The starting design was a 114-residue nanobody against a nuclear transport factor 2 family protein from Paracoccaceae. Every structure and binding effect described here was computed, and none was measured.

Target sequence: MQYSEVIAQMKRRADCLLRGDLDNLVKEYVFPFPVDLLSTRLVVCNPEDGRAMLDLQRKSLIERGVTTLHPEVTAIDLPRTGRLRIWVDWHEMAPTQDAVRVSSAVYYCSVHGGQLKFEMINYVRLSMPEMQPQFAALALSA

Starting nanobody: DVQLQESGGGLVQAGGSLRLSCAASGSLFDFLLVGWWRQAPGKEREFVARIDSSGSISLADSVKGRFTISIDSAENTLALQMNRLKPEDTAVYYCFAFDGWHYWGQGTQVTVSS

Computed backbone of the complex, before any changes:
């Protein structure tokens, strides 16, 4: 998997999120799908809960006037069994905001048929940490 | 690479019990999550039970009160005790482990006859 292909997939995911094409995003997750939000671990066990989590994220971005999510891939770790870790800084571009907010995530990925599948996300910096309880309420599956 | 092997599946009458075991090639305590999923014919794979690294246990609503999940540390096996089995529990049962990536066993068939 080439660096440019990783960037292209991250850009497509950002576009899908902002326009609300959540079904295509959820298809790229492997369930159970753990999401670490700093010190809190949520386990998303099914696509319906995954879609709800993404929709909450999307609504939060729109409410803050974000028009573009720009991915900066800062590192890639290439394990030999078709597994990748991808470090991404997500820059939130909003015309109405004075400063760009940034979230930082580590994606645990595998390659299936030339496409990335996401097996876990670890958010090591959140742009809106006050949303953690709302995300926790959505990841209610056991 | 992690290897998982299930055992204990079979045919049982409704109301009966089975105990599934999963042997792992590495320590079960090195994973963030270990657990059991199942897949009935023509259906998607569904959650049954899991244990996280803090020892916290989660069970699907459909099996609460009937199934128990545990780790046998001496044998390094993950177990699923299934009591009061119903025809609806008929499925292939998969052991899983997770350390940031998913590892699945080959599955063991459980068939519950009425």

In sequential numbering, the binder's CDR3 laid Phe98, Trp101, His102 and Tyr103 across target strands bearing Pro34, Arg83, Tyr108 and Glu119. Binder Trp37, Phe96, His102 and Trp104 gathered around Pro32 in a target loop. CDR1 met target Arg41, Val43 and Met120, while Arg50 of CDR2 reached target Val43 and Ala142.

The first candidate changed binder leucine 32 to lysine in CDR1, where the leucine lay against target Arg41 and Met120. Its predicted binding trailed that of the starting design, which remained the working design. The variant could not be placed reliably, but a positive charge was probably unwelcome beside an arginine and a nonpolar methionine.

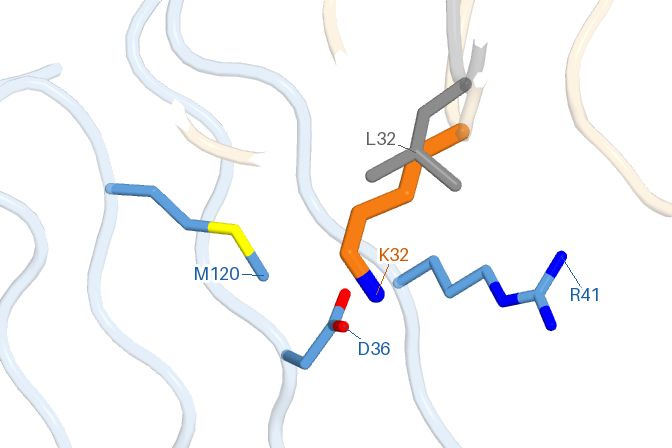
Leucine 32 (gray) to lysine (orange), with target Asp36, Arg41 and Met120 in blue. Throughout, dashed lines are the polar contacts of just the one model drawn; some don't hold up in repeat predictions, and the text doesn't count them.

In CDR3, the replacement of phenylalanine 98 to methionine removed a ring that touched target Pro34, Glu119 and Met120. What it produced in the model was essentially unaltered binding, and it was not kept. Methionine retained only Pro34. Hydrogen bonds appeared from binder Ser53 to target Arg41 and from the binder's His102 backbone to target Arg83, while the His102 side chain lost its bond to target Glu119. Gains and losses may have cancelled.

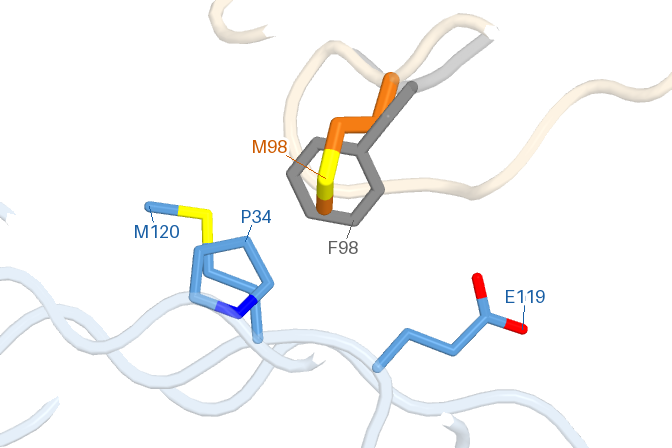
Phenylalanine 98 to methionine, with target Pro34, Glu119 and Met120.

The same ring was exchanged again in phenylalanine 98 to isoleucine. This candidate was flagged as probably far tighter, and it became the working design. Isoleucine rested against target Pro32 and Pro34. The hydrogen bonds gained with methionine appeared here too, but binder His102 kept its side-chain bond to target Glu119. A compact, branched hydrocarbon seemed to fit the proline rings without disturbing that neighbouring bond.

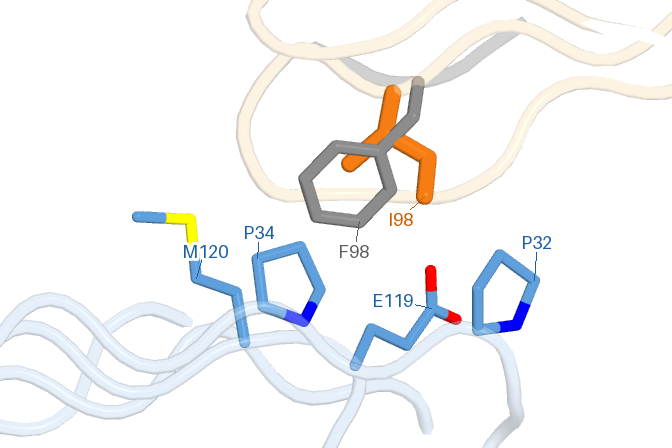
Phenylalanine 98 to isoleucine, with target Pro32, Pro34, Glu119 and Met120.

The next candidate combined arginine 50 to lysine in CDR2 with aspartate 99 to asparagine in CDR3. The arginine now touched only target Val43, and the aspartate grazed target Tyr108. The pair made predicted binding weaker and was dropped. Both new residues kept those contacts, binder Asp1 gained a salt bridge to target Arg80, and binder Leu33 reached target Pro32. The contacts did not explain the decline.

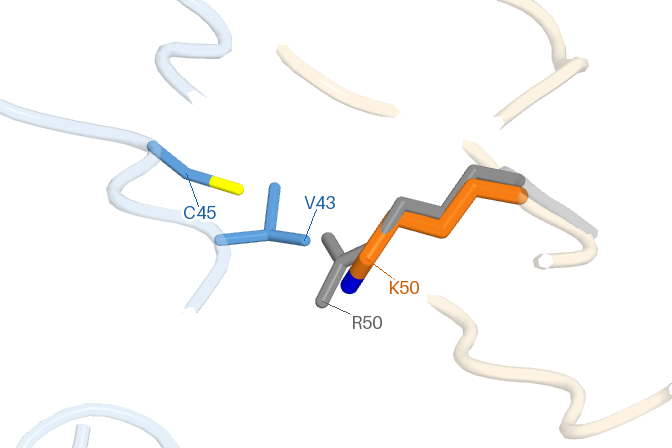
Arginine 50 to lysine, with target Val43 and Cys45.

Histidine 102 to methionine altered a CDR3 residue that lay against target Val30, Pro32 and Glu119. Its ring hydrogen-bonded to Glu119 and the Pro32 backbone, and its own backbone bonded to target Arg83 and Glu119. By the model's reckoning, the variant was a far weaker binder than the working design. No dependable arrangement emerged, plausibly because methionine could match the ring's bulk but not its hydrogen bonding.

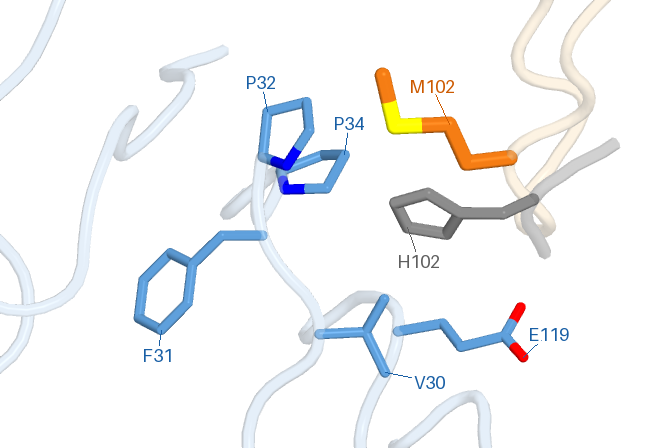
Histidine 102 to methionine, with target Val30, Phe31, Pro32, Pro34 and Glu119.

Arginine 50 to phenylalanine returned to the CDR2 side chain beside target Val43. Predicted binding surpassed that of the working design, and the replacement was carried forward. The phenyl ring kept the valine contact, and binder Phe47, in the framework, now met target Cys45. This nonpolar patch probably suited an aromatic ring better than a charged side chain.

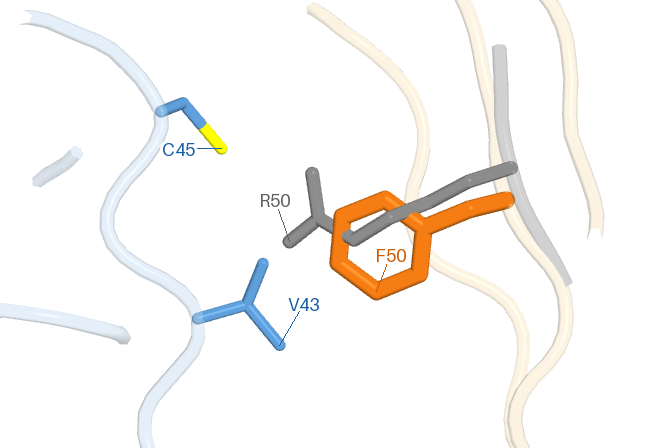
Arginine 50 to phenylalanine, with target Val43 and Cys45.

Serine 53 to tyrosine was paired with histidine 102 to valine. The binder's serine had hydrogen-bonded to target Arg41, and its histidine to target Pro32, Arg83 and Glu119. What the pair produced was much weaker computed binding, and the complex could not be modelled with confidence. Losing the histidine may have been enough, given the methionine result, but the tyrosine's share was unknown.

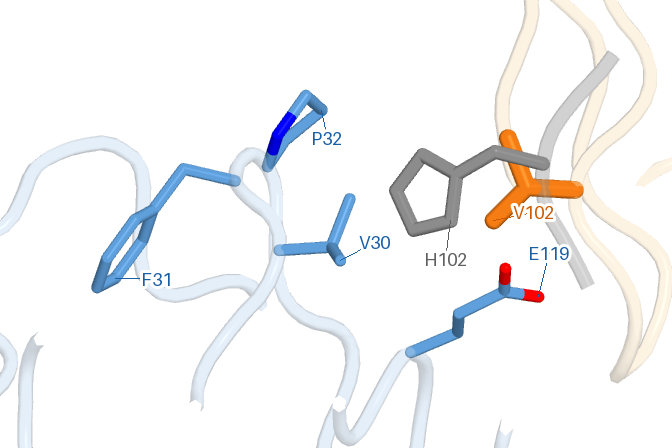
Histidine 102 to valine, with target Val30, Phe31, Pro32 and Glu119.

In CDR1, leucine 33 to glutamine put an amide where a hydrocarbon had leaned on target Val43. The prediction marked it as probably far looser than the working design. Glutamine only brushed target Pro32 and Val43, suggesting that the site depended on close nonpolar contact that a polar side chain of similar size could not supply.

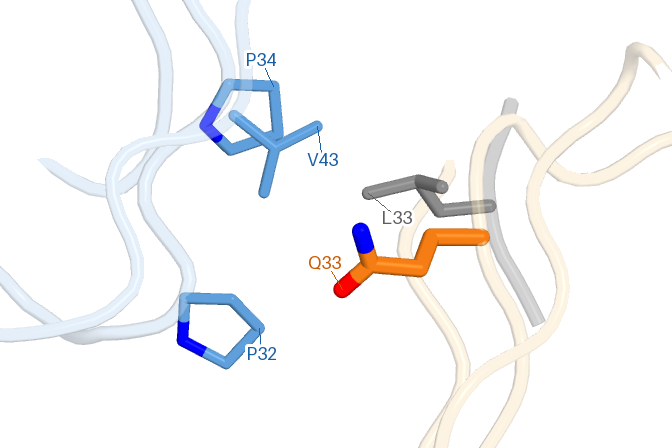
Leucine 33 to glutamine, with target Pro32, Pro34 and Val43.

Another candidate joined leucine 33 to glycine with phenylalanine 96 to tyrosine, at binder positions touching target Val43 and Pro32 respectively. Together they made modelled binding much weaker, and no trustworthy placement was found. Glycine removed a nonpolar side chain and tyrosine added a hydroxyl to a ring beside the proline; either could have been responsible.

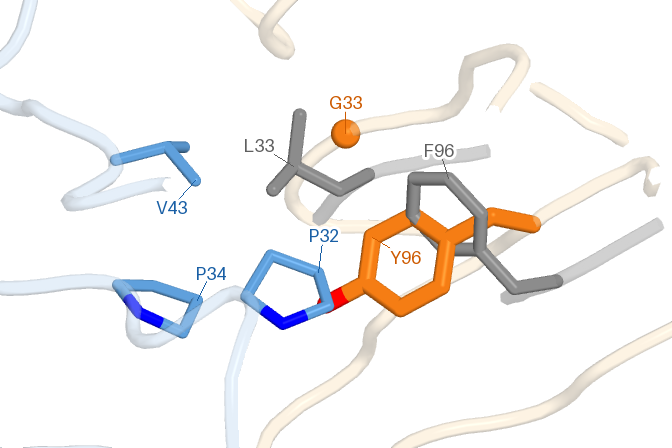
Leucine 33 to glycine and phenylalanine 96 to tyrosine, with target Pro32, Pro34 and Val43.

Serine 53 to glycine removed the CDR2 hydroxyl that bonded to target Arg41. The model judged the variant about as good a binder as the working design, which kept its serine. Glycine made no lasting contact with the target, so that hydrogen bond appeared to be worth little, perhaps because water could serve equally well.

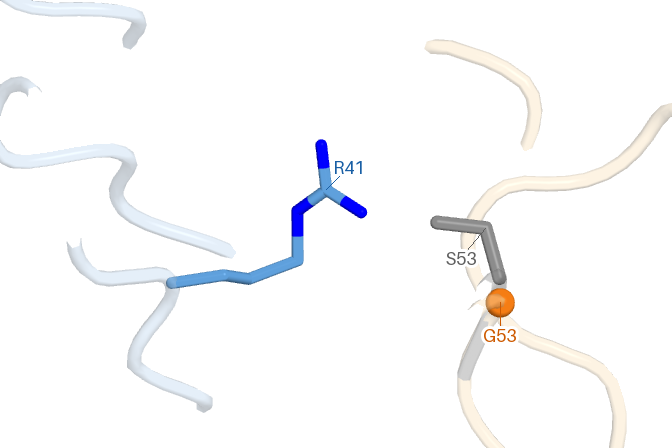
Serine 53 to glycine, with target Arg41.

Phenylalanine 29 to serine in CDR1 came together with serine 54 to aspartate in CDR2. Neither original residue consistently touched the target. Predicted binding exceeded that of the working design, and both replacements were kept. The new residues also stayed clear of the target, but binder Asp52 gained a salt bridge with target Arg41. A more negative CDR2 may have favoured that pairing, although neither replacement was tested alone.

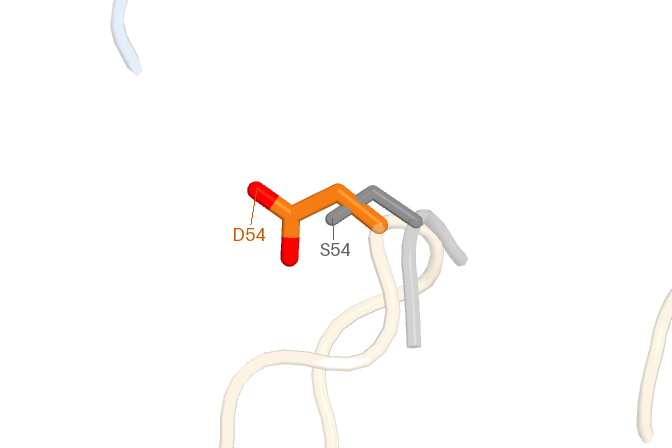
Serine 54 to aspartate, with no target residue near enough to be drawn.

Leucine 32 to isoleucine shifted a branch in the CDR1 side chain adjoining target Arg41 and Met120. The computed result was much the same binding, and leucine stayed. Isoleucine preserved those contacts and added target Pro34. Set beside the lysine result, this suggested that nonpolar character mattered more here than exact shape.

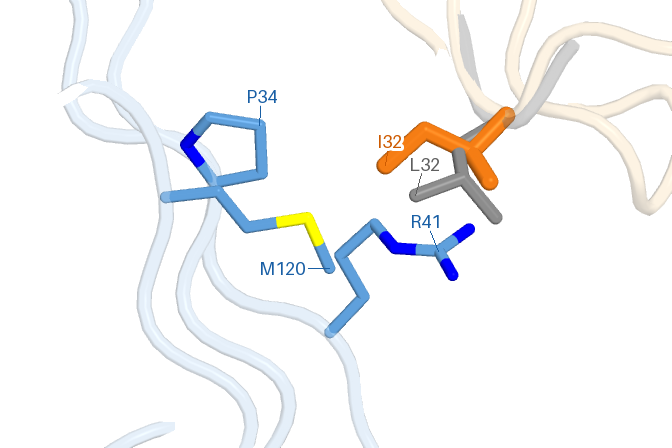
Leucine 32 to isoleucine, with target Pro34, Arg41 and Met120.

Tryptophan 101 to leucine exchanged a CDR3 indole that contacted target Pro79, Arg83, Leu84, Arg85, Tyr108 and Glu119 and hydrogen-bonded to the target's Cys109 backbone. The candidate was predicted to be looser than the working design. Leucine reached only Arg83, and binder Tyr103 left that arginine to bond with target Arg80. The smaller side chain apparently could not span the site, and it had no ring NH to offer the backbone.

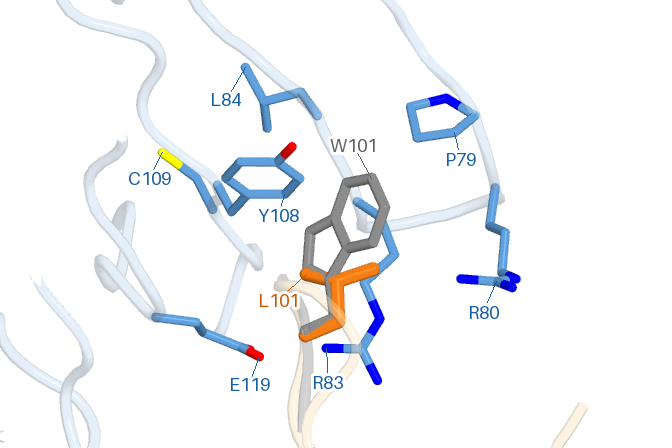
Tryptophan 101 to leucine, with target Pro79, Arg80, Arg83, Leu84, Tyr108, Cys109 and Glu119.

Glycine 100 to serine added a side chain where CDR3 skimmed target Tyr108, Glu119 and Met120. It made predicted binding weaker. Serine settled against Tyr108, but the backbone of binder His102 lost its hydrogen bond to target Arg83, hinting that the loop had shifted to make room.

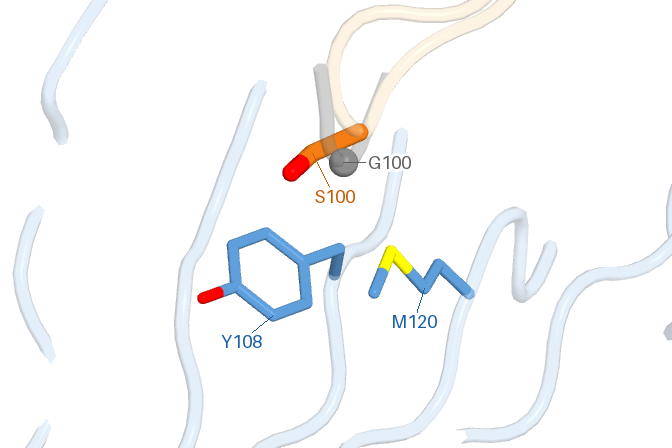
Glycine 100 to serine, with target Tyr108 and Met120.

Glycine 100 to asparagine placed a larger group at the same point of light contact. By the model's estimate, this too was a weaker binder than the working design. Asparagine met target Tyr108 and Met120, yet the same backbone bond disappeared. Glycine probably allowed a loop conformation worth more than the added contact.

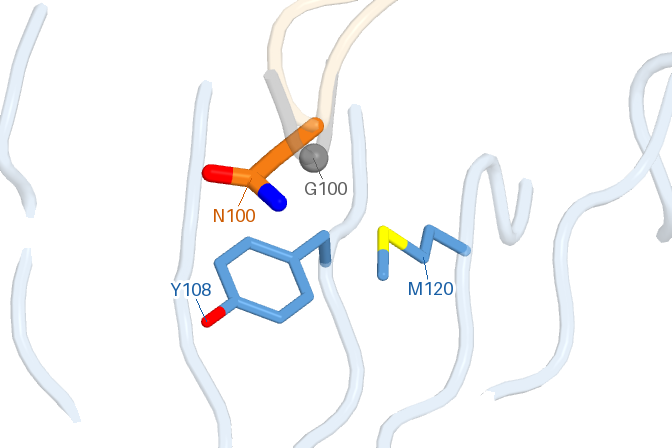
Glycine 100 to asparagine, with target Tyr108 and Met120.

Leucine 33 to glutamine was then combined with histidine 102 to alanine. The binder's leucine by now touched target Pro34 as well as Val43, and its histidine still linked target Pro32, Arg83 and Glu119. Computed binding fell far behind that of the working design, and the binder's position was left uncertain. This agreed with the earlier losses at each position, though the contributions could not be separated.

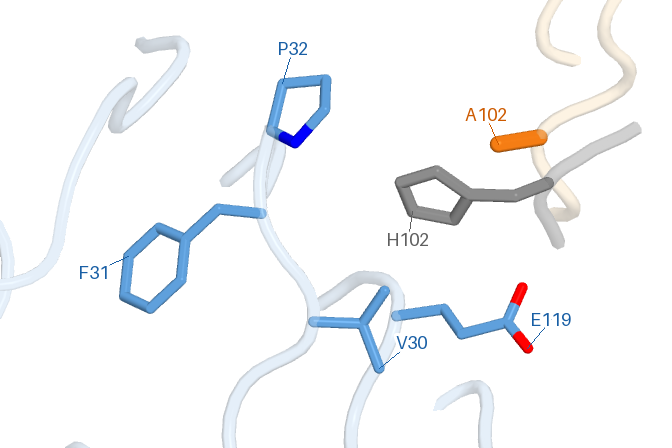
Histidine 102 to alanine, with target Val30, Phe31, Pro32 and Glu119.

Isoleucine 98 to tryptophan enlarged the CDR3 residue seated on target Pro32 and Pro34. What it produced was far weaker predicted binding. The indole kept Pro34 but left Pro32 for target Arg41 and Met120. Binder Leu32 lost its contact with Met120, and binder Trp37 parted from target Phe31. The large ring seemed to crowd its neighbours out of place.

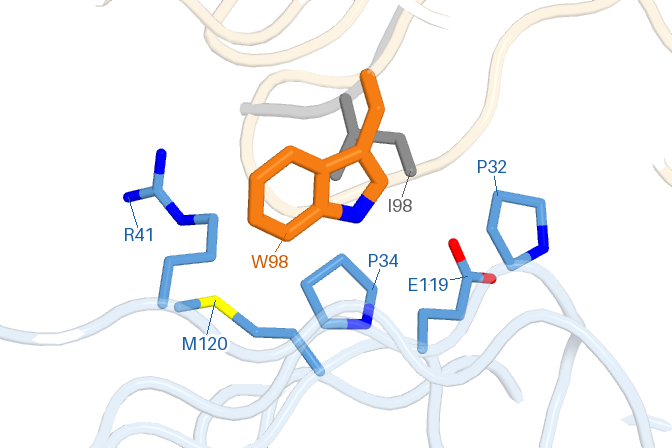
Isoleucine 98 to tryptophan, with target Pro32, Pro34, Arg41, Glu119 and Met120.

Phenylalanine 50 to arginine restored the original CDR2 residue where the ring lay against target Val43. The model flagged it as probably far looser than the working design. Arginine still touched the valine, but binder Trp37 and Phe47 both lost target Cys45. Binder His102 gained contact with target Phe31 and moved a hydrogen bond from the side chain of target Glu119 to its backbone. The reversal supported the inference that phenylalanine helped seat the framework's aromatic residues.

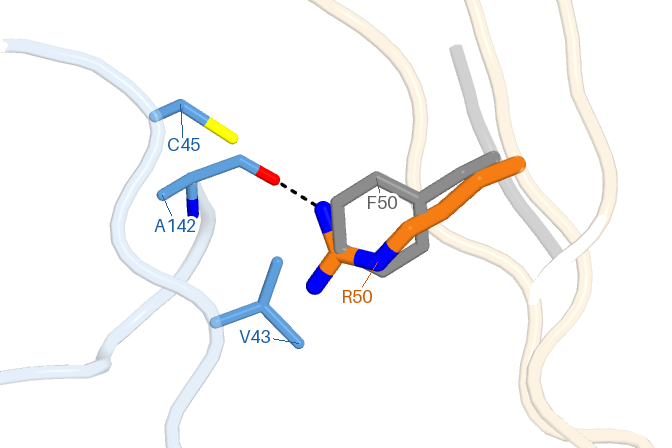
Phenylalanine 50 to arginine, with target Val43, Cys45 and Ala142.

The best design overall carried phenylalanine 29 to serine, arginine 50 to phenylalanine, serine 54 to aspartate and phenylalanine 98 to isoleucine. It was predicted to bind far better than the starting design, through a confidently modelled interface.

Final nanobody: DVQLQESGGGLVQAGGSLRLSCAASGSLSDFLLVGWWRQAPGKEREFVAFIDSDGSISLADSVKGRFTISIDSAENTLALQMNRLKPEDTAVYYCFAIDGWHYWGQGTQVTVSS

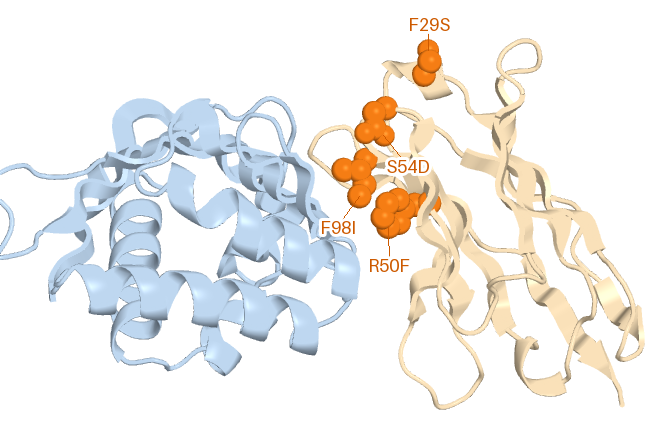
The final complex, with the target pale blue, the binder pale orange and the replaced side chains as orange spheres.

The predictions favoured a binder that covered target Pro32, Pro34, Val43 and Cys45 with well-fitted nonpolar side chains. On the binder, this meant compact isoleucine at 98, phenylalanine at 50 and leucine at 33, with leucine or isoleucine at 32 beside target Met120. In CDR3 they favoured His102 for its hydrogen bonds, Trp101 for its broad ring and bond to the target backbone, and Gly100, probably for the loop's shape. Binder Ser29 and Asp54 were favoured as a pair, accompanied by a salt bridge from binder Asp52 to target Arg41, whereas the binder's Ser53 hydroxyl was dispensable. The predictions argued against positive charge at binder positions 32 and 50, a polar residue at 33, tryptophan at 98, added side chains at 100 and the loss of either Trp101 or His102.